# Design review: a minibinder against a clostridial hemerythrin family protein

The site on this hemerythrin family protein from Clostridia posed a problem of mixed chemistry. Along a helix near the end of the chain, hydrophobic side chains lay among acidic and basic ones, with a loop close by. A binder had to cover the greasy patches while accommodating the charges between them. All structures and outcomes described here were computed, not measured by experiment.

Target sequence: MKALFTPSLLTGDEMIDTHHKELFKRANDLFESIENKESAEKVQETLGFLADYTTYHFSEEEKLMEEVQYPKTEDHKKMHAALVEDVKNLALKLAAEGPTKDFEDQVNQKVVEWLYTHIKVNDQELAEYKNVRSQMDNLQ

Starting binder: QNLANMTIKELQEYLPYLYTEPDSEERKELLKELLDYLAERRRNRRGGGGGDDEEEERRRRRRRRQ

Predicted complex (target, then binder):
Amino acid sequence: MKALFTPSLLTGDEMIDTHHKELFKRANDLFESIENKESAEKVQETLGFLADYTTYHFSEEEKLMEEVQYPKTEDHKKMHAALVEDVKNLALKLAAEGPTKDFEDQVNQKVVEWLYTHIKVNDQELAEYKNVRSQMDNLQ
Amino acid sequence: QNLANMTIKELQEYLPYLYTEPDSEERKELLKELLDYLAERRRNRRGGGGGDDEEEERRRRRRRRQ
Repeated sequence: MKALFTPSLLTGDEMIDTHHKELFKRANDLFESIENKESAEKVQETLGFLADYTTYHFSEEEKLMEEVQYPKTEDHKKMHAALVEDVKNLALKLAAEGPTKDFEDQVNQKVVEWLYTHIKVNDQELAEYKNVRSQMDNLQ
Repeated sequence: QNLANMTIKELQEYLPYLYTEPDSEERKELLKELLDYLAERRRNRRGGGGGDDEEEERRRRRRRRQ
């Protein structure tokens, strides 16, 4: 399994794009740990790194939304909370069943495919809004 | 709606309302106009190549407003 970060996912915001690339890298580290048949403890640790960075990225993106007074902040936060809950459920699944192919497929579906849609539908709009707002602020 | 008549503060207050409506061709067109307008204001502020006289005129206007 490989999560592909394509140019079509770029938002144009340096911070957001850096964070998104790291999320995809950590998703691939997790897939690689499963394919290399690393211990369940190591796979759990690698999922933990992905989960930690997800929380960090969402915290930073939510700070940005508050700073620029983004009108869709609350809807965006609800989407973030939903992914955080899904990652917690993936951790429980991993602990109960181990690093199965079904677990790997669920990570791809619930995290990677979610990220792809969330970036294209929501984060590209946020980055556009921030850019316009920054141009206004620089002229003030 | 005439962007040339709005202050930057008014544009900052207006921007969120553009994003509360569904994405539409009307929103895309208005946003393009806004971005073009902001780019033009940046060029005029920098004073492009021969901008010394413009910069001095802006300083005079600022002093009069004090």

The 66-residue binder met the site with two helices. Helix 1 ran across target Y129, V132 and M136, while helix 2 lay against target V132, M136 and L139. A script chose the swaps and applied each set to the current lead, which was initially the starting design.

## 1. L15V and L34F

With the starting design as the baseline, L15V and L34F together lowered predicted affinity. Binder L15, in helix 1, had nestled among target Y129, V132, R133 and M136, and L34, in helix 2, had rested on V132 and M136. The variant could not be placed reliably on the target. Valine may have fallen short where phenylalanine added unwanted bulk, but the two effects were not separable.

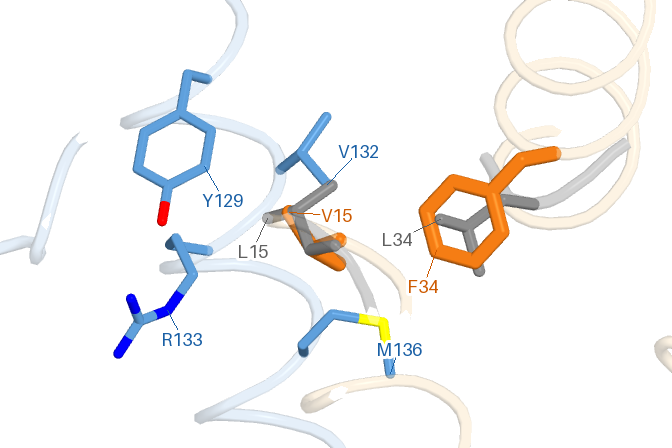
Binder swaps L15V and L34F near target Y129, V132, R133 and M136, with old side chains in gray, new ones in orange and target residues in blue. In every panel, a dashed line is a polar contact in that particular model; a bond that most other predictions lack is treated as absent in the text.

## 2. Q12G and L34F

The computed verdict on Q12G with L34F was destabilizing for binding. Binder Q12, in helix 1, had leaned on target M136 and hydrogen-bonded to D137 and Q140; glycine offered only a backbone hydrogen bond to R133. F34 kept the leucine's partners, but binder I8 and L11 lost target M136, and binder L38 lost target L139. The cost could have come from the missing glutamine, glycine's poor helix propensity or the larger ring.

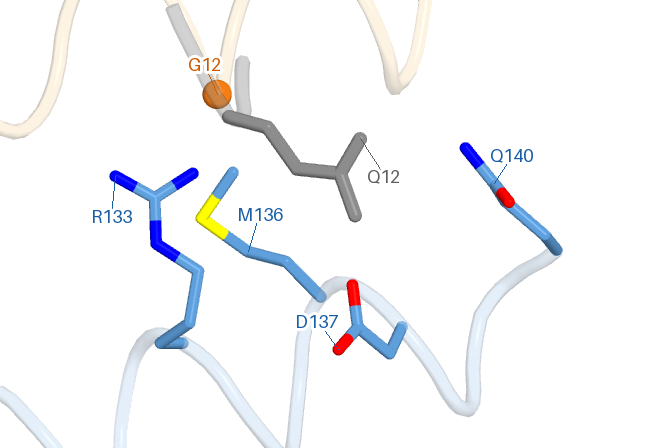
Binder swap Q12G beside target R133, M136, D137 and Q140.

## 3. L11A

Following L11A, the binder was expected to hold the target about as tightly as the current lead. Alanine at this helix 1 position still reached target M136. Elsewhere, binder T20 met target P71 and binder R27 gained a salt bridge to target E128, while binder L34 lost target V132. The full leucine seemed dispensable, though these shifts may have offset its removal. The swap was not kept.

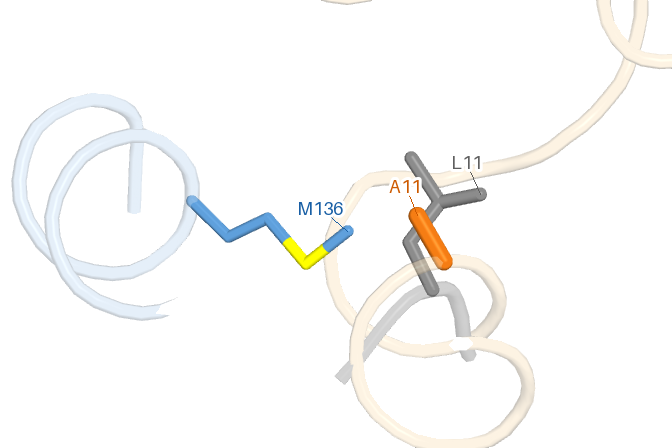
Binder swap L11A beside target M136.

## 4. Q12N

The Q12N variant's modelled engagement with the target faded, and no dependable bound structure emerged. Asparagine carries the same amide as glutamine on a chain one carbon shorter. This isolated swap suggested that position 12 needed length to lie along target M136 and still reach D137, although asparagine's weaker taste for helices could also have mattered.

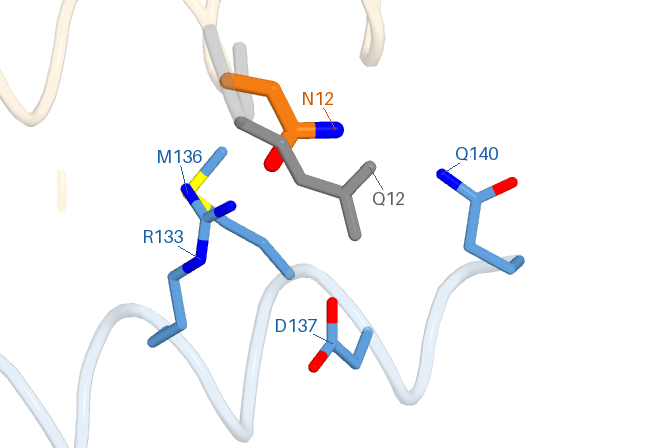
Binder swap Q12N with target R133, M136, D137 and Q140.

## 5. L11I and R41Y

The binder bearing L11I and R41Y was predicted to underperform the current lead by a wide margin. Binder L11 had touched target M136, and R41, in helix 2, had lain against target L139. The variant's placement was too uncertain to read new contacts. Since alanine had been tolerated at position 11, lost leucine surface was an unlikely explanation; isoleucine's branching or the rigid tyrosine ring remained possible causes.

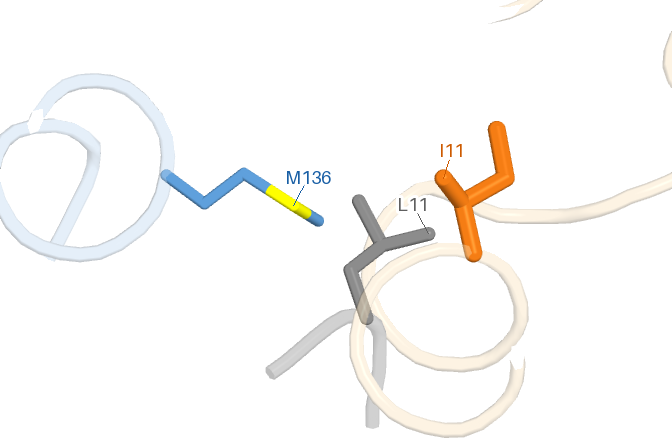
Binder swap L11I next to target M136.

## 6. L15F and R42Q

Relative to the current lead, L15F with R42Q sharply lowered predicted affinity and left no credible docked arrangement. Binder L15 had occupied the middle of the site, while R42, in helix 2, had hydrogen-bonded to target Q135 and touched L139. With both a smaller and a larger replacement appearing in weaker designs, position 15 may have needed leucine's particular shape, but neither swap was tested alone.

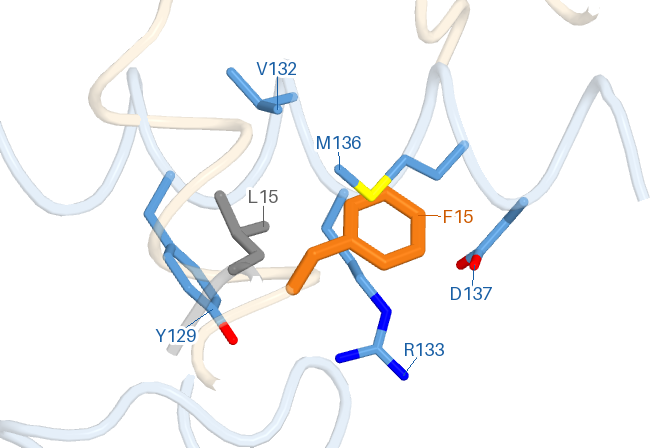
Binder swap L15F, laid onto the earlier design's pose, among target Y129, V132, R133, M136 and D137.

## 7. Q12Y and Y19E

The pairing of Q12Y and Y19E was computed to be strongly destabilizing for binding. Binder Y19, in helix 1, had set its ring against target E125, E128 and Y129 and hydrogen-bonded to E128. Glutamate would remove that ring and bring a negative charge toward two acids, while tyrosine at 12 would displace the amide serving target D137 and Q140. Both explanations remained inferences, as the complex was not modelled with confidence.

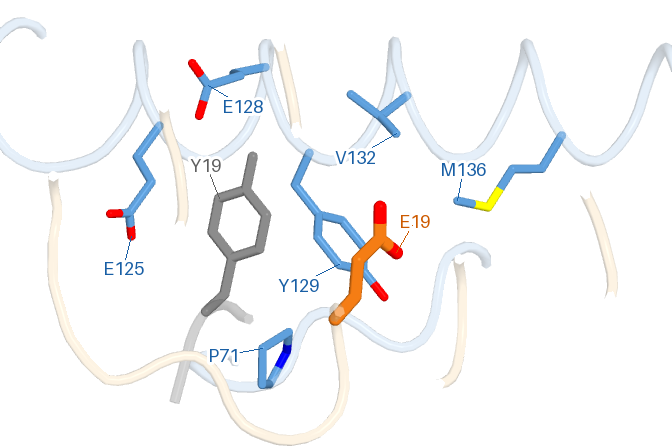
Binder swap Y19E, laid onto the earlier design's pose, with target P71, E125, E128, Y129, V132 and M136.

## 8. P16D

After P16D, the binder was expected to grip the target less tightly. Binder P16, in helix 1, had made a nonpolar contact with P71 in the target loop. No trustworthy pose was found for the aspartate variant. A carboxylate is costly to strip of water, and target P71 could offer it no compensating hydrogen bond.

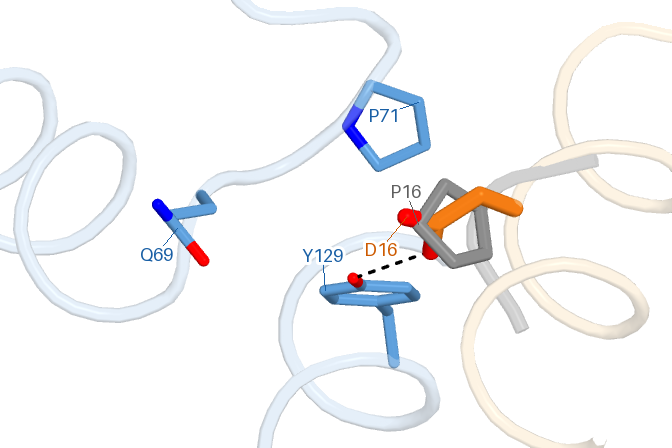
Binder swap P16D near target Q69, P71 and Y129.

## 9. Y19F

With Y19F, predicted engagement with the target intensified, and this variant became the current lead. Phenylalanine kept the ring against target E125, E128 and Y129. The hydroxyl's bond to E128 disappeared, and the binder backbone at this position gained a hydrogen bond to target K72. The ring was apparently the useful part, and the hydroxyl may have cost more in desolvation or positioning than its bond repaid.

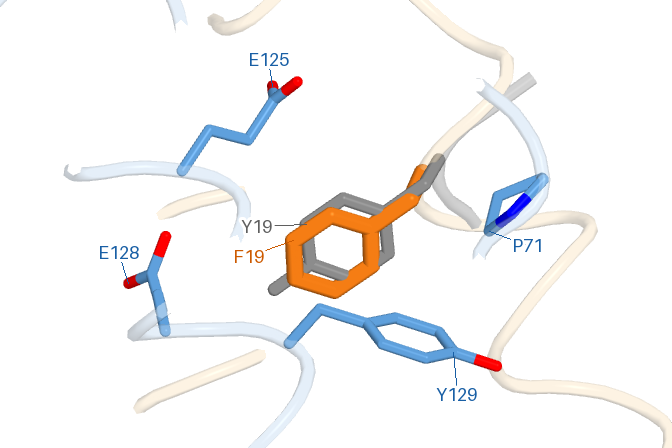
Binder swap Y19F with target P71, E125, E128 and Y129.

## 10. P16A and R45K

The binder bearing P16A and R45K outperformed the current lead in the prediction, and both swaps were carried forward. Binder A16 only grazed target P71 and Y129. In helix 2, R45 had touched target L139 and bonded to the backbones of N138 and L139; lysine kept just the N138 bond. Binder Q12 gained contact with target R133, but binder I8 lost target M136 and binder L38 lost target L139.

These contacts did not explain the gain. Replacing proline with an uncharged helix former might have relaxed helix 1, though that swap was not isolated.

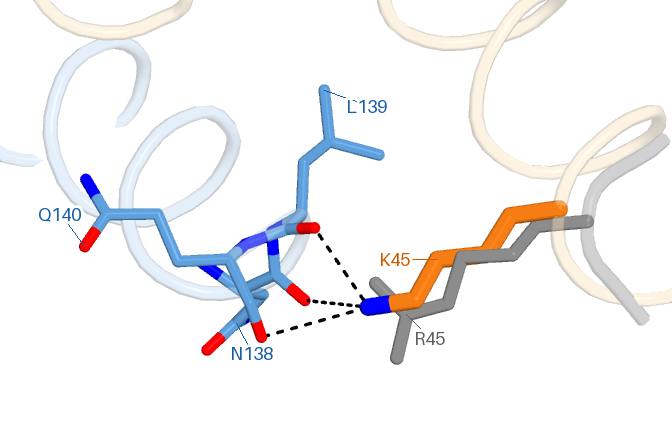
Binder swap R45K beside target N138, L139 and Q140.

## 11. Q1P and Q12K

Against the current lead, Q1P with Q12K raised predicted affinity, and the pair was retained. Binder position 1, in a loop, had no lasting target contact before or after. Lysine at 12 still lay along target R133 and M136, and it turned the hydrogen bond with D137 into a salt bridge, at the price of approaching the positive R133. Binder I8 regained target M136. The salt bridge was a plausible contributor, but an indirect effect of the proline could not be excluded.

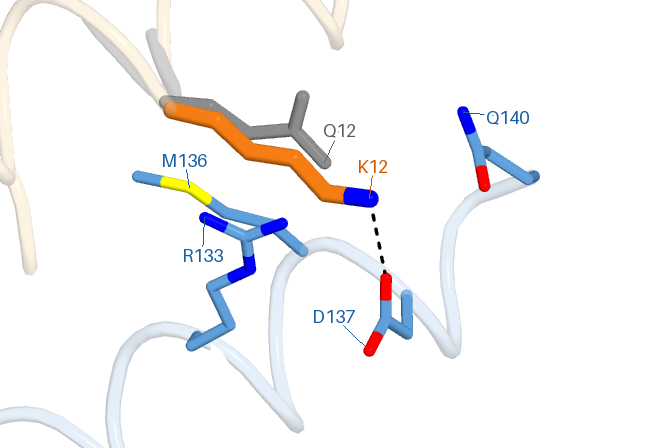
Binder swap Q12K among target R133, M136, D137 and Q140.

## 12. K12Q, L35E and K45R

Taken together, K12Q, L35E and K45R were computed to be roughly neutral for binding, and none was kept. Binder Q12 returned to a hydrogen bond with target D137, and binder I8 lost target M136. E35, in helix 2, touched target V132 as leucine had, but sat near the like-charged E128. Binder R45 traded lysine's bond to the target L139 backbone for one to the N138 backbone, and touched L139 again. Opposing effects may have cancelled, but neither lysine looked indispensable.

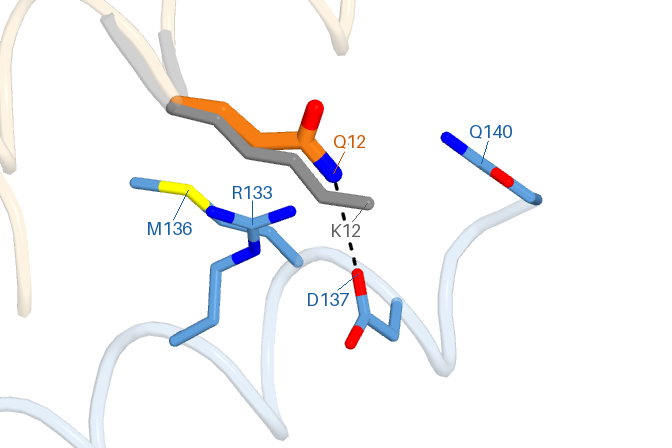
Binder swap K12Q with target R133, M136, D137 and Q140.

## 13. I8V, A16L and F19Y

Following I8V, A16L and F19Y, the binder was expected to hold the target far less tightly, and its position on the site was unresolved. Valine shortened binder I8, which had covered target M136, L139 and Q140. Leucine added bulk where A16 had only brushed target P71 and Y129, and tyrosine restored the hydroxyl near target E128. Any of these helix 1 swaps could have contributed.

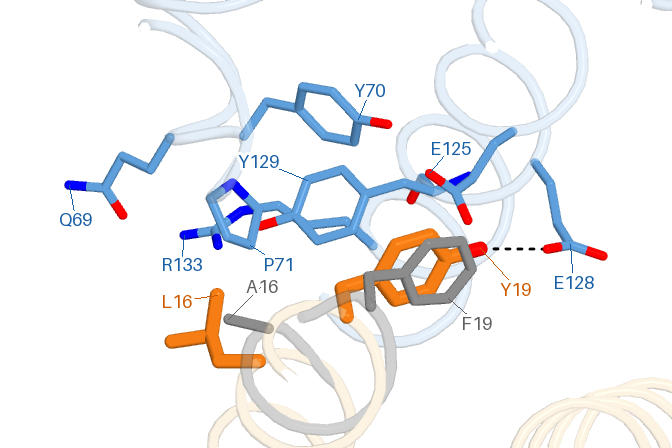
Binder swaps F19Y and A16L near target Q69, Y70, P71, E125, E128, Y129 and R133.

## 14. F19Y and K45R

Modelled engagement fell steeply for the variant with F19Y and K45R. Binder Y19 kept the ring contacts and bonded to target E128 again, but its backbone bond to target K72 was gone. Binder R45 touched target L139 and bonded to the N138 backbone. Because K45R had also appeared in the neutral trial 12, the tyrosine was the likelier cause.

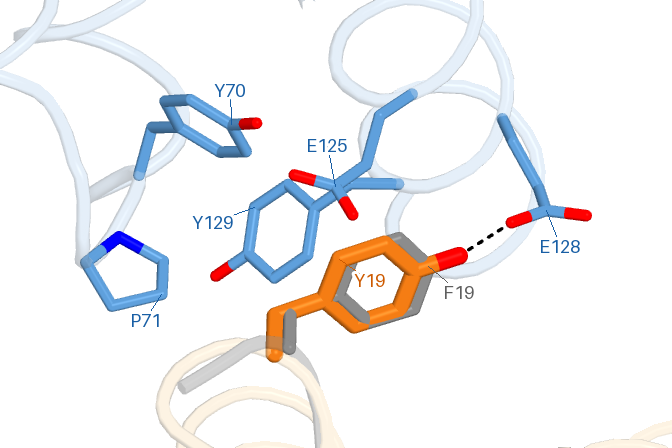
Binder swap F19Y beside target Y70, P71, E125, E128 and Y129.

## 15. K12Q and F19Y

The binder bearing K12Q and F19Y was predicted to fall far behind the current lead. Binder Q12 exchanged the salt bridge to target D137 for a hydrogen bond. Binder Y19 added contacts with target P71 and, through its hydroxyl, E128, while again losing the K72 bond. K12Q had also been tolerated in trial 12, so the evidence converged on position 19, where an extra hydrogen bond accompanied weaker predicted binding.

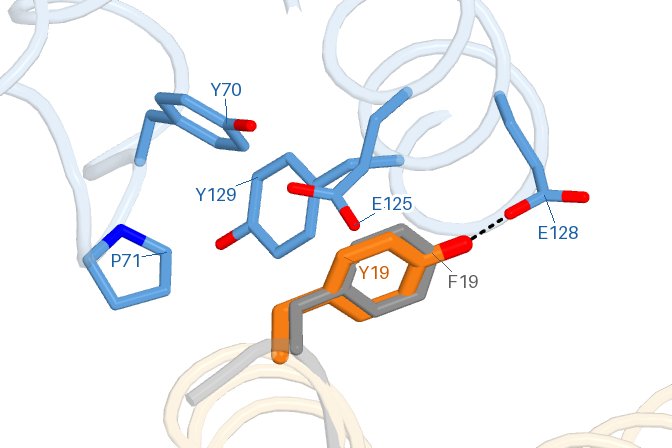
Binder swap F19Y with target Y70, P71, E125, E128 and Y129.

## 16. L34V, Y37E and R42A

With the current lead as the baseline, L34V, Y37E and R42A raised predicted affinity, and all three helix 2 swaps were kept. Binder L34 had rested on target M136, whereas valine only skimmed V132 and M136. Position 37 had no persistent target contact with either side chain. Binder A42 gave up arginine's hydrogen bond to target Q135 and lightly touched L139.

The new contacts arose elsewhere: binder K12 bonded to target Q140, binder L31 met target V132, and binder L38 recovered target L139. Smaller side chains may have let the helices settle better, though no single swap could be credited.

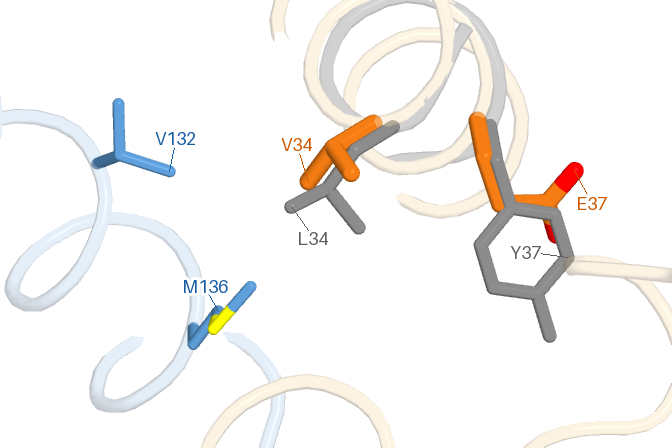
Binder swaps L34V and Y37E, with target V132 and M136.

## The final design

The best design overall came from trial 16 and carried Q1P, Q12K, P16A, Y19F, L34V, Y37E, R42A and R45K. Its predicted binding was far better than that of the starting design, and its interface was modelled with confidence.

Final binder: PNLANMTIKELKEYLAYLFTEPDSEERKELLKEVLDELAERARNKRGGGGGDDEEEERRRRRRRRQ

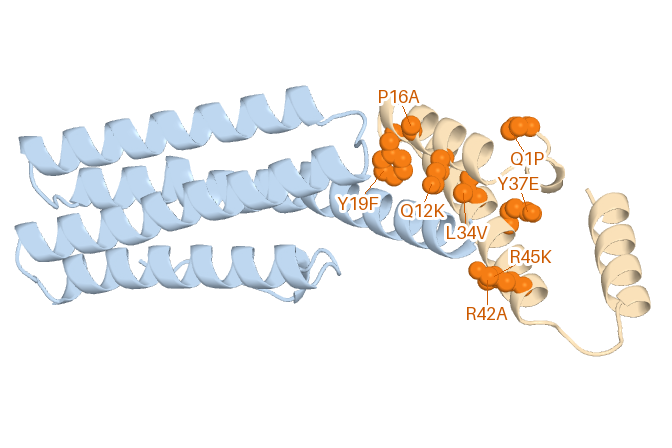
The whole final complex, with the target in pale blue, the binder in pale orange and the side chains that differ from the start as orange spheres.

## What this target wants from a binder

The predictions favored hydrophobic coverage of target Y129, V132, M136 and L139. Binder I8, L11 and L15 supplied it from helix 1, and L31, L35, L38 and the stem of R41 from helix 2. Leucine at 15 was central, while position 11 tolerated alanine. The clearest preference was for phenylalanine over tyrosine at binder position 19, against target E125, E128 and Y129.

Around that core, the models favored a long polar side chain at binder position 12, lysine or glutamine, to reach target D137. Binder R27 paired with target E125, and lysine or arginine at 45 could bond to the target backbone near N138. Small residues at binder positions 16, 34 and 42 featured in designs with better predicted binding, always alongside other swaps.

The predictions argued against a hydroxyl at 19, asparagine at 12 and aspartate at 16. With less certainty, since they came in combinations, they also disfavored glycine or tyrosine at 12, glutamate at 19, resizing L15 and enlarging L34.